Biochemist: The target is a recombinase family protein from Nocardia: MSTRPIALGYLRRDVSGVSQVWDETQIRSLAKRFGYELAKTVTFGPDTAERMAKLVAAVRRAAAEAVFVPNVEHFDGGRVPAELVRLCDVTTISPEYTHARWAIPLGGPAPEPG

The starting design is an antibody Fv, numbered sequentially along each chain: VH: QVQLQESGPGLVKPSETLSLTCTVSGFSINPNLWHWVRQAPGKGLEWLGVINGLGNTTYNTPFTSRLTISVDTSKNQFSLKLSSVTAADTAVYYCARGIGGSFYHWGQGTLVTVSS VL: EIVLTQSPDFQSVTPKEKVTITCRASQSIEDALHWYQQKPDQSPKLLIKHATRLASGIPSRFSGSGSGTDFTLTINSLEAEDAATYYCQQSISYPLTFGQGTKLEIK

The predicted pose of the binder on its target:
């Protein structure tokens, strides 16, 4: 059996809002379509302290190669945090785009959330 | 599960264009990073370039004028064209899937010989 | 461009011995270093990712260490099937580059 890379999903519940179940479904679907094994989706609420530190710890624990997120608005400042992308690829669903670990993004600026 | 397979002519005449296709099976090519790497007989590995599922590319410096990498998401394929080839371009050509900066999956490789 | 220099170029080794291969980067690449094994007439196979993380399905006799500019691949008890050429590769910046390779043979 060939190995599948491990991925995590990530979302903020307050950003997904009423779409949270849909966002989780899209994360599972995209991870499967792209040949990843999705270990779990990490969700945080509006009052969760140290969200990025907790996500980084989860990435390390799972040995994840990628994090799947609905769009970059789930990150503070609407950008993929440098500390996260130094550990793994970060793939958005809308638009479908991969912020590659350490590799400079191909082409122009990352697509805007859509 | 995941398989990459290179295909194309094994013999190319000098000054002509080398053209190869990598077919990906087992999952969608979008939005991953897809690489071409070559190895001249008895030599080391040389990275040629990369493409993402949107068609954005970056090429190794010596190849910027001769190399084109393209993607056809409807066929789940990406391709390499190397123009104006010489004997120095004789090599085994590999396609590879880039994950987290490493080459996680490799094709079998295909030998391309440049000979008059 | 980041140059990776491996040492040694070639090593003839006895089974069950410990083997150490080094890779030195021309500038810091943090932990963005990966190791591959290539047997004759085969594609390279990922052994170690991100300097120290063993790839799935790779025997535990293989290990990686280092960060910054100096990295080491270790085979703790060499087996006959480990005869191969080993390459390091950096992913901190484009162009992606490989070391020149280290060929291991069994005595």
């Amino acid at each position: 059996m060939s190995t599948r890379p491990i991925a995590l999903g990530y979302l903020r519940r307050d950003v997904s809002g009423v779409s949270q179940v849909w966002d989780e479904t899209q994360i599972r679907s995209l991870a499967k379509r792209f040949g990843y094994e999705l270990a779990k989706t990490v969700t945080f609420g509006p009052d969760t302290a140290e969200r990025m530190a907790k996500l980084v710890a989860a990435v390390r624990r799972a040995a994840a190669e990628a994090v799947f997120v609905p769009n970059v608005e789930h990150f503070d400042g609407g950008r993929v945090p440098a500390e996260l992308v130094r550990l793994c690829d970060v793939t958005t669903i809308s638009p479908e785009y991969t912020h590659a670990r350490w590799a400079i993004p191909l082409g122009g600026p990352a697509p805007e959330p859509g | 599960q995941v398989q990459l397979q290179e295909s194309g002519p094994g013999l190319v005449k000098p000054s002509e264009t080398l053209s190869l296709t990598c077919t990906v099976s087992g999952f969608s090519i979008n939005p991953n990073l897809w690489h071409w790497v070559r190895q001249a007989p008895g030599k080391g590995l040389e990275w040629l370039g990369v493409i993402n599922g949107l068609g954005n590319t970056t090429y190794n410096t010596p190849f910027t004028s001769r190399l084109t990498i393209s993607v056809d998401t409807s066929k789940n394929q990406f391709s390499l064209k190397l123009s104006s080839v010489t004997a120095a371009d004789t090599a085994v050509y590999y396609c590879a899937r880039g994950i987290g900066g490493s080459f996680y999956h490799w094709g079998q490789g295909t030998l391309v010989t440049v000979s008059s | 461009e980041i140059v990776l220099t491996q040492s040694p170029d070639f090593q003839s080794v006895t089974p069950k011995e410990k083997v150490t291969i080094t890779c030195r980067a021309s500038q810091s690449i943090e932990d963005a270093l990966h190791w591959y094994q290539q047997k004759p007439d085969q594609s390279p196979k990922l052994l170690i990712k991100h300097a120290t993380r063993l790839a799935s399905g790779i025997p535990s006799r293989f290990s990686g260490s280092g960060s910054g500019t100096d990295f080491t691949l270790t085979i703790n008890s060499l087996e006959a099937e480990d005869a191969a050429t080993y390459y390091c590769q950096q992913s901190i910046s484009y162009p992606l580059t490989f070391g020149q390779g280290t060929k291991l043979e069994i005595k």

How does it sit on the target?

Structural biologist: In VH, CDR-H1 lies against target Phe34, CDR-H2 reaches Tyr97 and Leu106, and CDR-H3 meets Pro5, Tyr36, Glu65 and Asp89. VL gathers around target Glu65, Arg101 and Trp102. These structures and all the binding changes are computational predictions, not measurements.

Biochemist: VH Gly100, in CDR-H3, makes a backbone hydrogen bond to target Asp89. Does Gly100Ser leave binding intact?

Structural biologist: Yes, and predicted binding improves. Serine keeps that bond, adds others to target Glu65 and the backbones of Glu65 and Asp89, and rests against Arg101. These probably outweigh VL Arg53 losing its bonds to target Ala63 and Glu65. This variant becomes the incumbent, the design on which further mutations are made and judged.

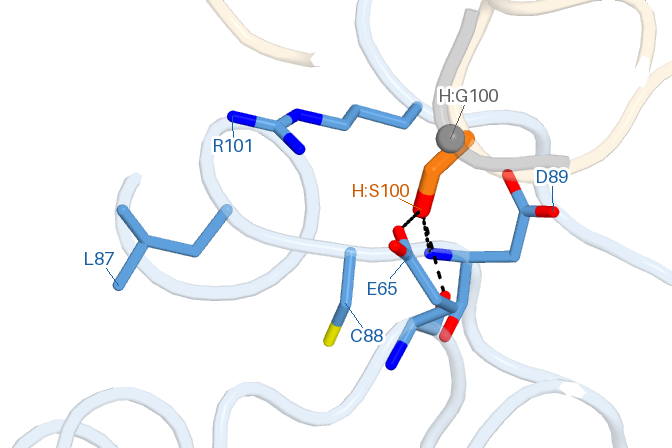
VH Gly100Ser, with the old residue gray, the new orange, and target residues including Glu65, Asp89 and Arg101 blue. Here and below, any dashes link polar atoms that lie close in one sampled model; only those that persist from model to model count as bonds in the text.

Biochemist: VL His50, in CDR-L2, hydrogen-bonds to target Glu65 and Arg101. Is His50Lys an upgrade or a downgrade?

Structural biologist: A predicted downgrade. Lysine cannot be placed reliably, so repulsion from target Arg101 is only a plausible explanation.

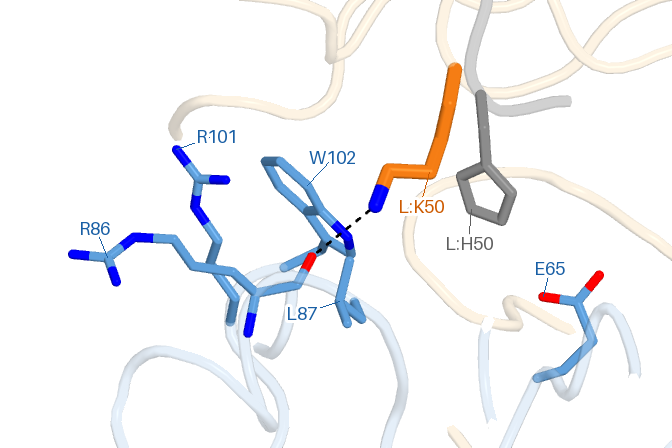
VL His50Lys with target Glu65, Arg101 and Trp102.

Biochemist: VL Pro95, in CDR-L3, has no consistent target contact. Say whether Pro95Asp hurts or helps.

Structural biologist: Neither, in the model. Aspartate also finds no lasting partner, which may explain the tolerance, although VL Glu30 slips off target Trp102. Proline stays.

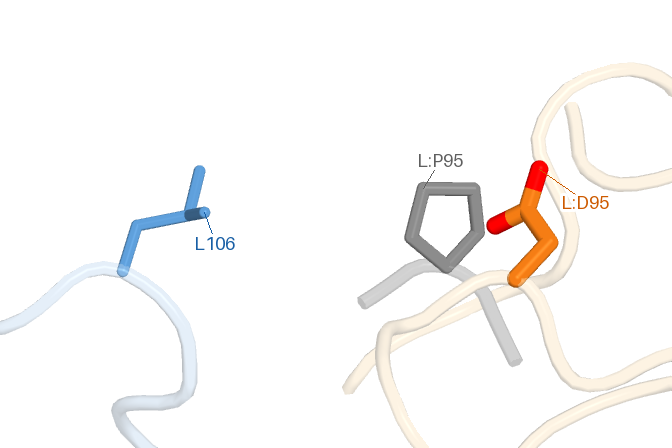
VL Pro95Asp with target Leu106.

Biochemist: VH Pro31, in CDR-H1, nestles against target Phe34, Glu96 and Tyr97, with its backbone bonded to Thr98. Is Pro31Lys a gain or a loss?

Structural biologist: A large predicted loss. There is no trustworthy geometry to inspect, but a long, charged side chain probably fits this partly aromatic site poorly.

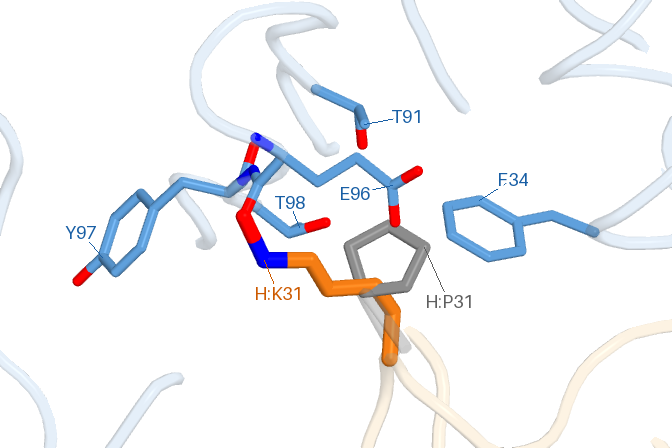
VH Pro31Lys with target Phe34, Glu96, Tyr97 and Thr98.

Biochemist: Next door, VH Asn30 hydrogen-bonds to target Glu96. Does binding survive Asn30Gly?

Structural biologist: Yes, it is predicted to strengthen. Glycine only grazes target Phe34, but VH Asn32 gains a hydrogen bond to target Tyr36, and VH Arg97 gains one to the backbone of target Gly35. Glycine's flexibility may let the loop settle better. This is the new incumbent.

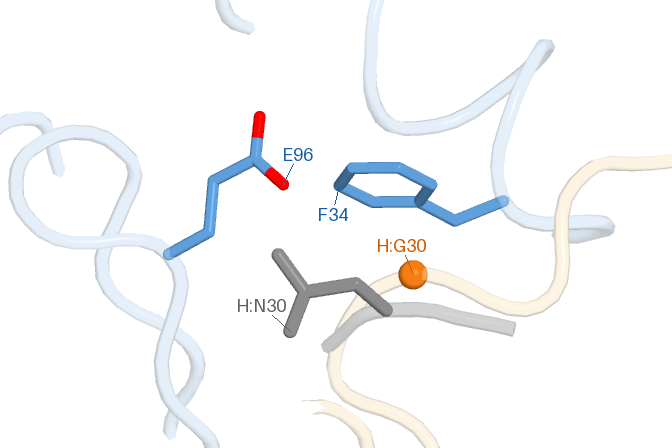
VH Asn30Gly with target Phe34 and Glu96.

Biochemist: VH Ile99, in CDR-H3, lies against target Pro5, Tyr36 and Glu65. Is Ile99Arg a step up or down?

Structural biologist: A long step down in predicted binding. Arginine's placement is uncertain. Despite the nearby target Glu65, the site may need isoleucine's compact, nonpolar bulk more than a positive charge.

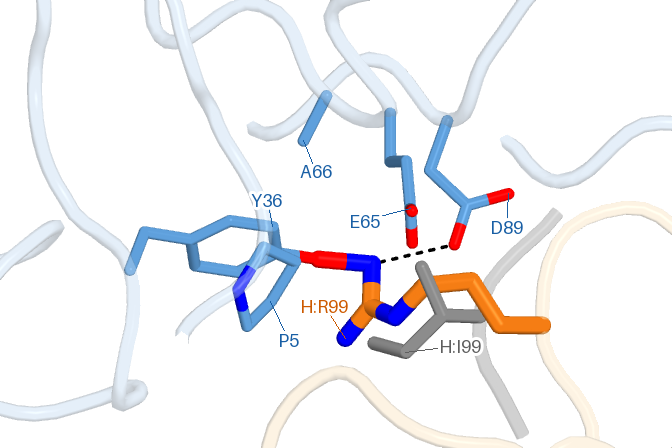
VH Ile99Arg with target Pro5, Tyr36 and Glu65.

Biochemist: Back at VH Pro31, now touching target Phe34 and Tyr97, does Pro31Val hurt or help?

Structural biologist: Neither, by prediction. Valine contacts target Phe34, Thr91 and Glu96 and keeps the backbone bond to Thr98. A small nonpolar residue seems sufficient where lysine was not. The incumbent keeps proline.

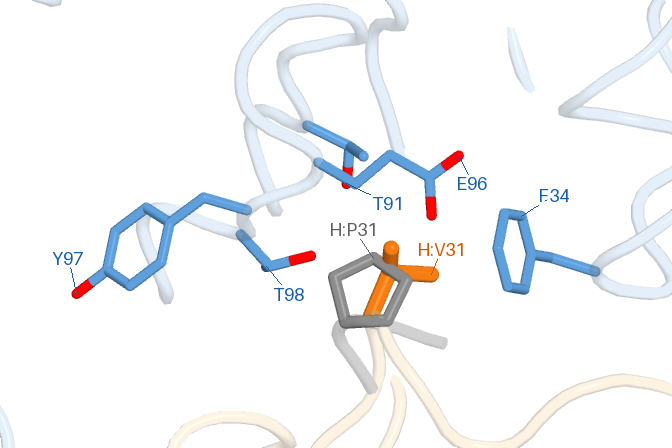
VH Pro31Val with target Phe34, Thr91, Glu96 and Tyr97.

Biochemist: VL Glu30, in CDR-L1, forms a salt bridge with target Arg86 and touches Trp102. Is Glu30Ile a gain or a loss?

Structural biologist: A computed gain. Isoleucine gives up the salt bridge but stays on target Trp102, whose ring probably prefers a hydrophobic neighbour. Farther away, VH Thr57 gains a backbone hydrogen bond with target Gly107, and VH His105 meets target Ser2. The mutation joins the incumbent.

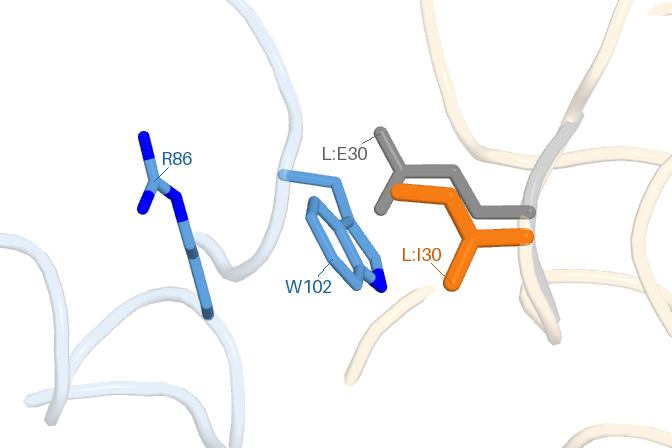
VL Glu30Ile with target Arg86 and Trp102.

Biochemist: VL His50 still bridges target Glu65 and Arg101. Does His50Glu leave binding intact?

Structural biologist: No, it severely impairs predicted binding. Glutamate forms a salt bridge with target Arg101 but brings its negative charge close to Glu65. Between opposite charges, attracting one apparently means repelling the other, whereas histidine can stay neutral and bond to both.

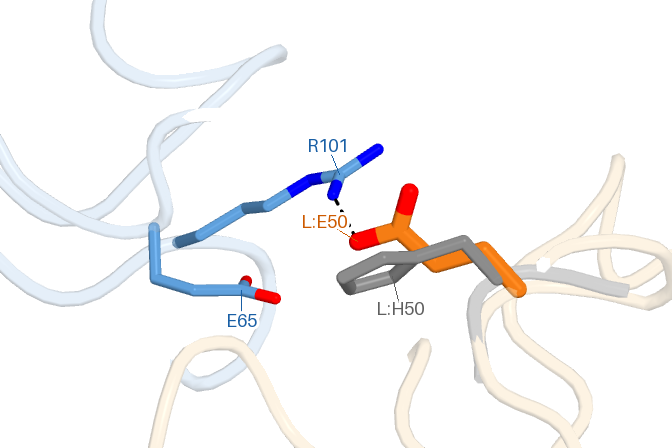
VL His50Glu with target Glu65 and Arg101.

Biochemist: VH Gly53, in CDR-H2, makes no persistent target contact. Is Gly53Asn an upgrade or a downgrade?

Structural biologist: A sideways move in the model. Asparagine hydrogen-bonds to the backbone of target Glu96, but contacts lost at VH Asn32, Thr57 and Arg97 may cancel the benefit. It is not carried forward.

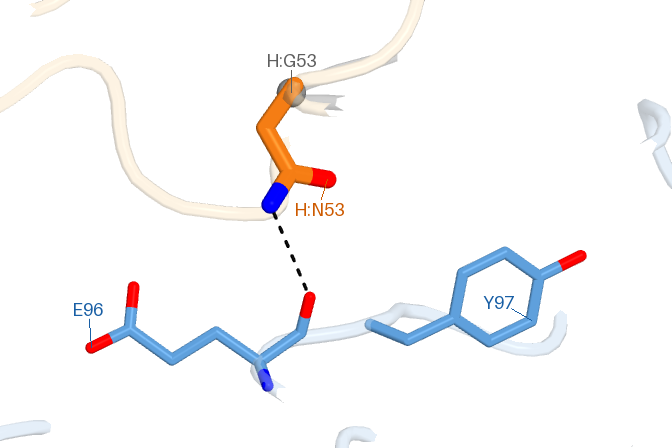
VH Gly53Asn with target Glu96 and Tyr97.

Biochemist: VH Ser100 hydrogen-bonds to target Glu65 and Asp89. Say whether Ser100Asp hurts or helps.

Structural biologist: It hurts predicted binding badly. No dependable structure emerges, but replacing a hydrogen-bond donor with a negative charge beside two acidic residues is a likely cause.

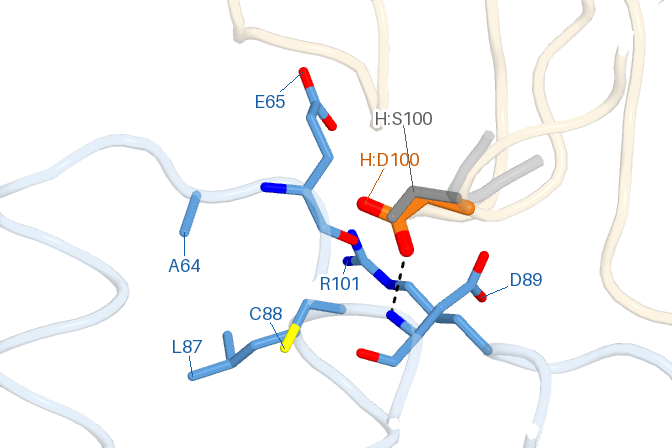
VH Ser100Asp with target Glu65, Asp89 and Arg101.

Biochemist: VL Lys49, in the framework, forms a salt bridge with target Glu65. Is Lys49His a gain or a loss?

Structural biologist: A heavy loss, as modelled. Histidine manages a hydrogen bond to target Glu65 but, being shorter and mostly uncharged, probably cannot replace the ion pair. VH Asn32 also loses its bonds to target Phe34 and Tyr36.

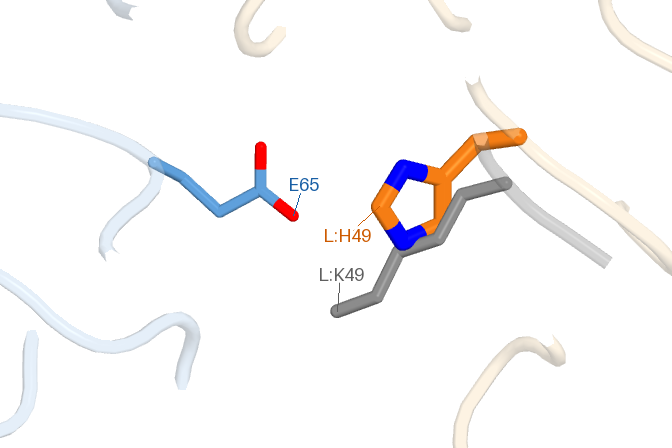
VL Lys49His with target Glu65.

Biochemist: VL Asp31, in CDR-L1, pairs its charge with target Arg101. Does binding hold up with Asp31Trp?

Structural biologist: No, it is predicted to fall sharply. Tryptophan leans on target Leu87, which seems a poor exchange for the salt bridge, and VH Asn52 and Asn56 come away from target Leu106.

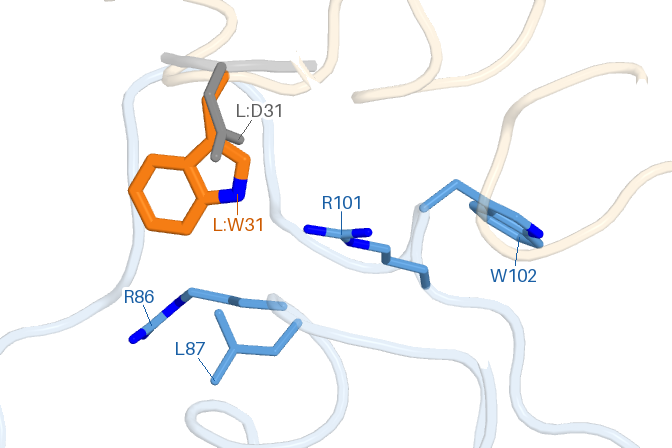
VL Asp31Trp with target Leu87, Arg101 and Trp102.

Biochemist: In the present incumbent, with VL His50 bonded to target Glu65 and Arg101, is His50Lys an upgrade or a downgrade?

Structural biologist: A predicted downgrade again, this time a large one. Lysine reaches the backbone of target Leu87 but lies against the positively charged Arg101. Together with the glutamate variant, this suggests that neither charge suits the position.

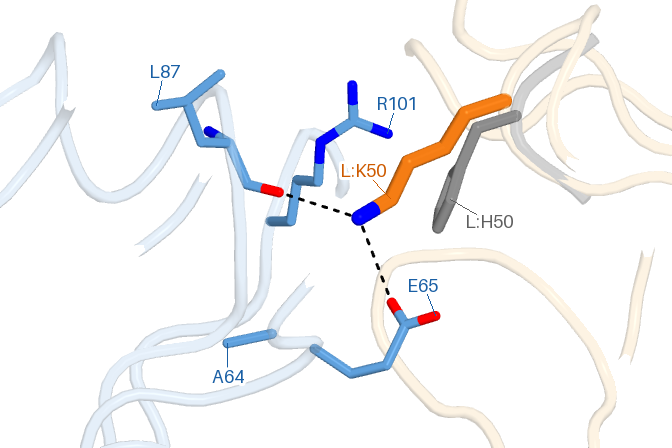
VL His50Lys with target Glu65, Leu87 and Arg101.

Biochemist: VH Tyr104, in CDR-H3, rests on target Pro5 and Glu65, hydrogen-bonding to the latter. Does Tyr104Val hurt or help?

Structural biologist: It hurts greatly in the prediction. Valine keeps no regular contact, and VL Ser56 loses its packing against target Thr3. The ring's reach and its hydroxyl may both matter.

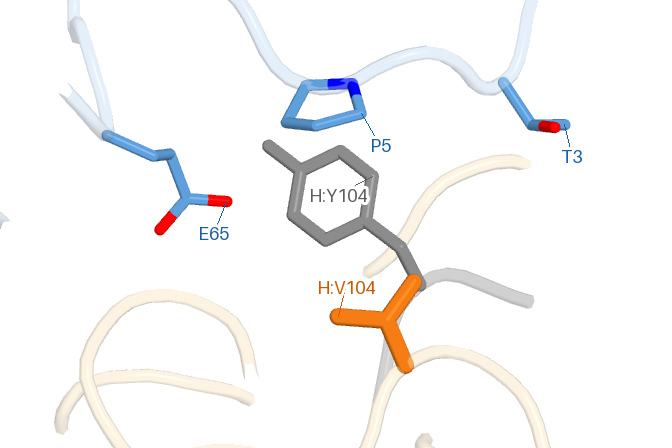
VH Tyr104Val with target Thr3, Pro5 and Glu65.

Biochemist: VH Thr58, in CDR-H2, just brushes target Leu106 and Gly107. Is Thr58Ile a gain or a loss?

Structural biologist: A predicted loss. Isoleucine does settle against target Leu106, but VH Thr57 loses its backbone bond with target Gly107, and VH His105 leaves target Ser2. That bond also disappears in a neutral variant, so the contacts do not fully explain this result.

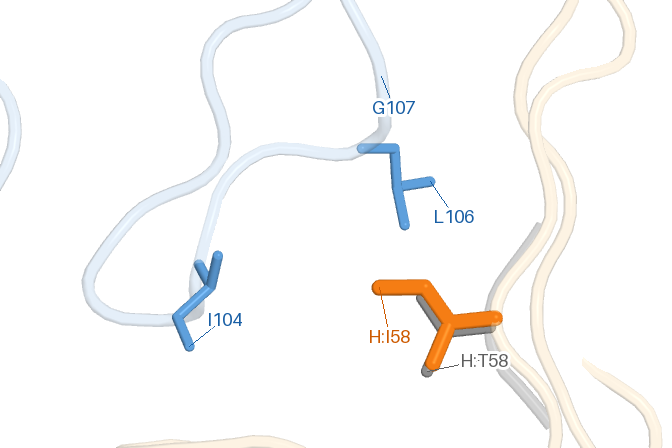
VH Thr58Ile with target Ile104, Leu106 and Gly107.

Biochemist: VH Ile99 still sits among target Pro5, Tyr36 and Glu65. Does Ile99Thr preserve binding?

Structural biologist: No, computed binding is far weaker. Threonine only skims target Tyr36, Glu65 and Asp89, and VH Ser100 loses its bond to the backbone of target Asp89. As with arginine, the likely problem is losing a well-fitted hydrophobic side chain.

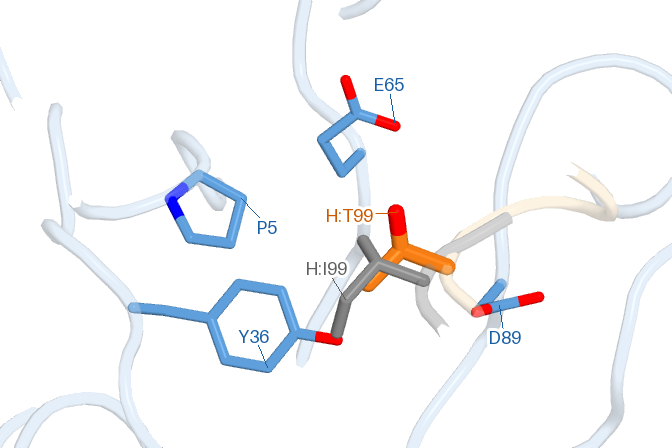
VH Ile99Thr with target Pro5, Tyr36, Glu65 and Asp89.

Biochemist: VH Arg97, in CDR-H3, touches target Pro5 and bonds to the backbones of Phe34 and Gly35. Is Arg97Leu an upgrade or a downgrade?

Structural biologist: Neither; predicted binding is about level. Leucine has no stable hold on the target, and VH Asn32 and Thr57 lose hydrogen bonds too, so the contacts leave this tolerance unexplained. Arginine stays.

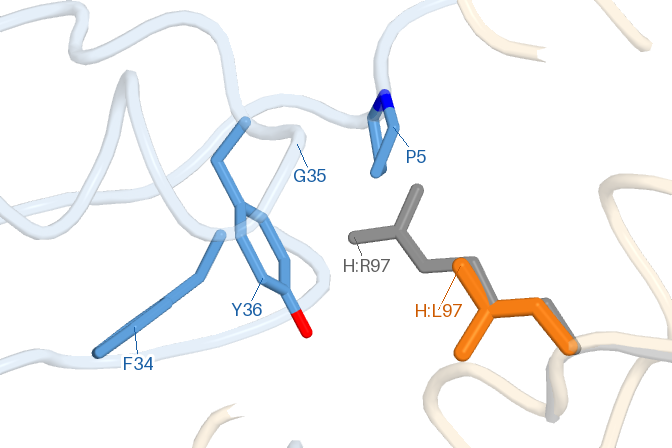
VH Arg97Leu with target Pro5, Phe34 and Gly35.

Biochemist: Which variant ranks best overall?

Structural biologist: The one combining VH Gly100Ser, VH Asn30Gly and VL Glu30Ile. It is predicted to bind far better than the start, with a confidently modelled interface. Its sequence is: VH: QVQLQESGPGLVKPSETLSLTCTVSGFSIGPNLWHWVRQAPGKGLEWLGVINGLGNTTYNTPFTSRLTISVDTSKNQFSLKLSSVTAADTAVYYCARGISGSFYHWGQGTLVTVSS VL: EIVLTQSPDFQSVTPKEKVTITCRASQSIIDALHWYQQKPDQSPKLLIKHATRLASGIPSRFSGSGSGTDFTLTINSLEAEDAATYYCQQSISYPLTFGQGTKLEIK

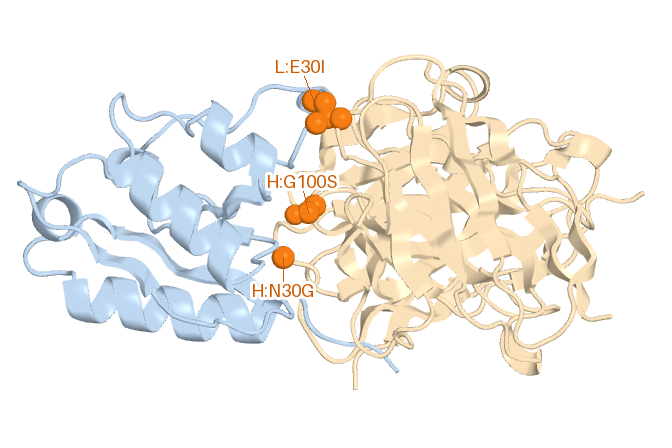
The whole final complex, with the target pale blue, the binder pale orange and the side chains that differ from the start as orange spheres.

Biochemist: So what does this target want from a binder?

Structural biologist: The predictions favor closely matched polar partners around target Glu65, Asp89 and Arg101: a small hydroxyl at VH 100, tyrosine at VH 104, lysine at VL 49, histidine at VL 50 and an acid at VL 31.

They also favor hydrophobic side chains of the right size: isoleucine at VH 99 against target Pro5 and Tyr36, proline or valine at VH 31 against target Phe34, and isoleucine at VL 30 on target Trp102. Glycine is preferred to asparagine at VH 30, while VH 53, VH 97 and VL 95 each tolerate the one substitution tried.

They disfavor either charge at VL 50, an acid at VH 100, long positive side chains at VH 31 or 99, smaller ones at VH 99 or 104, and giving up the salt bridges at VL 31 and 49. Nor does extra hydrophobic contact guarantee a predicted gain, as isoleucine at VH 58 shows.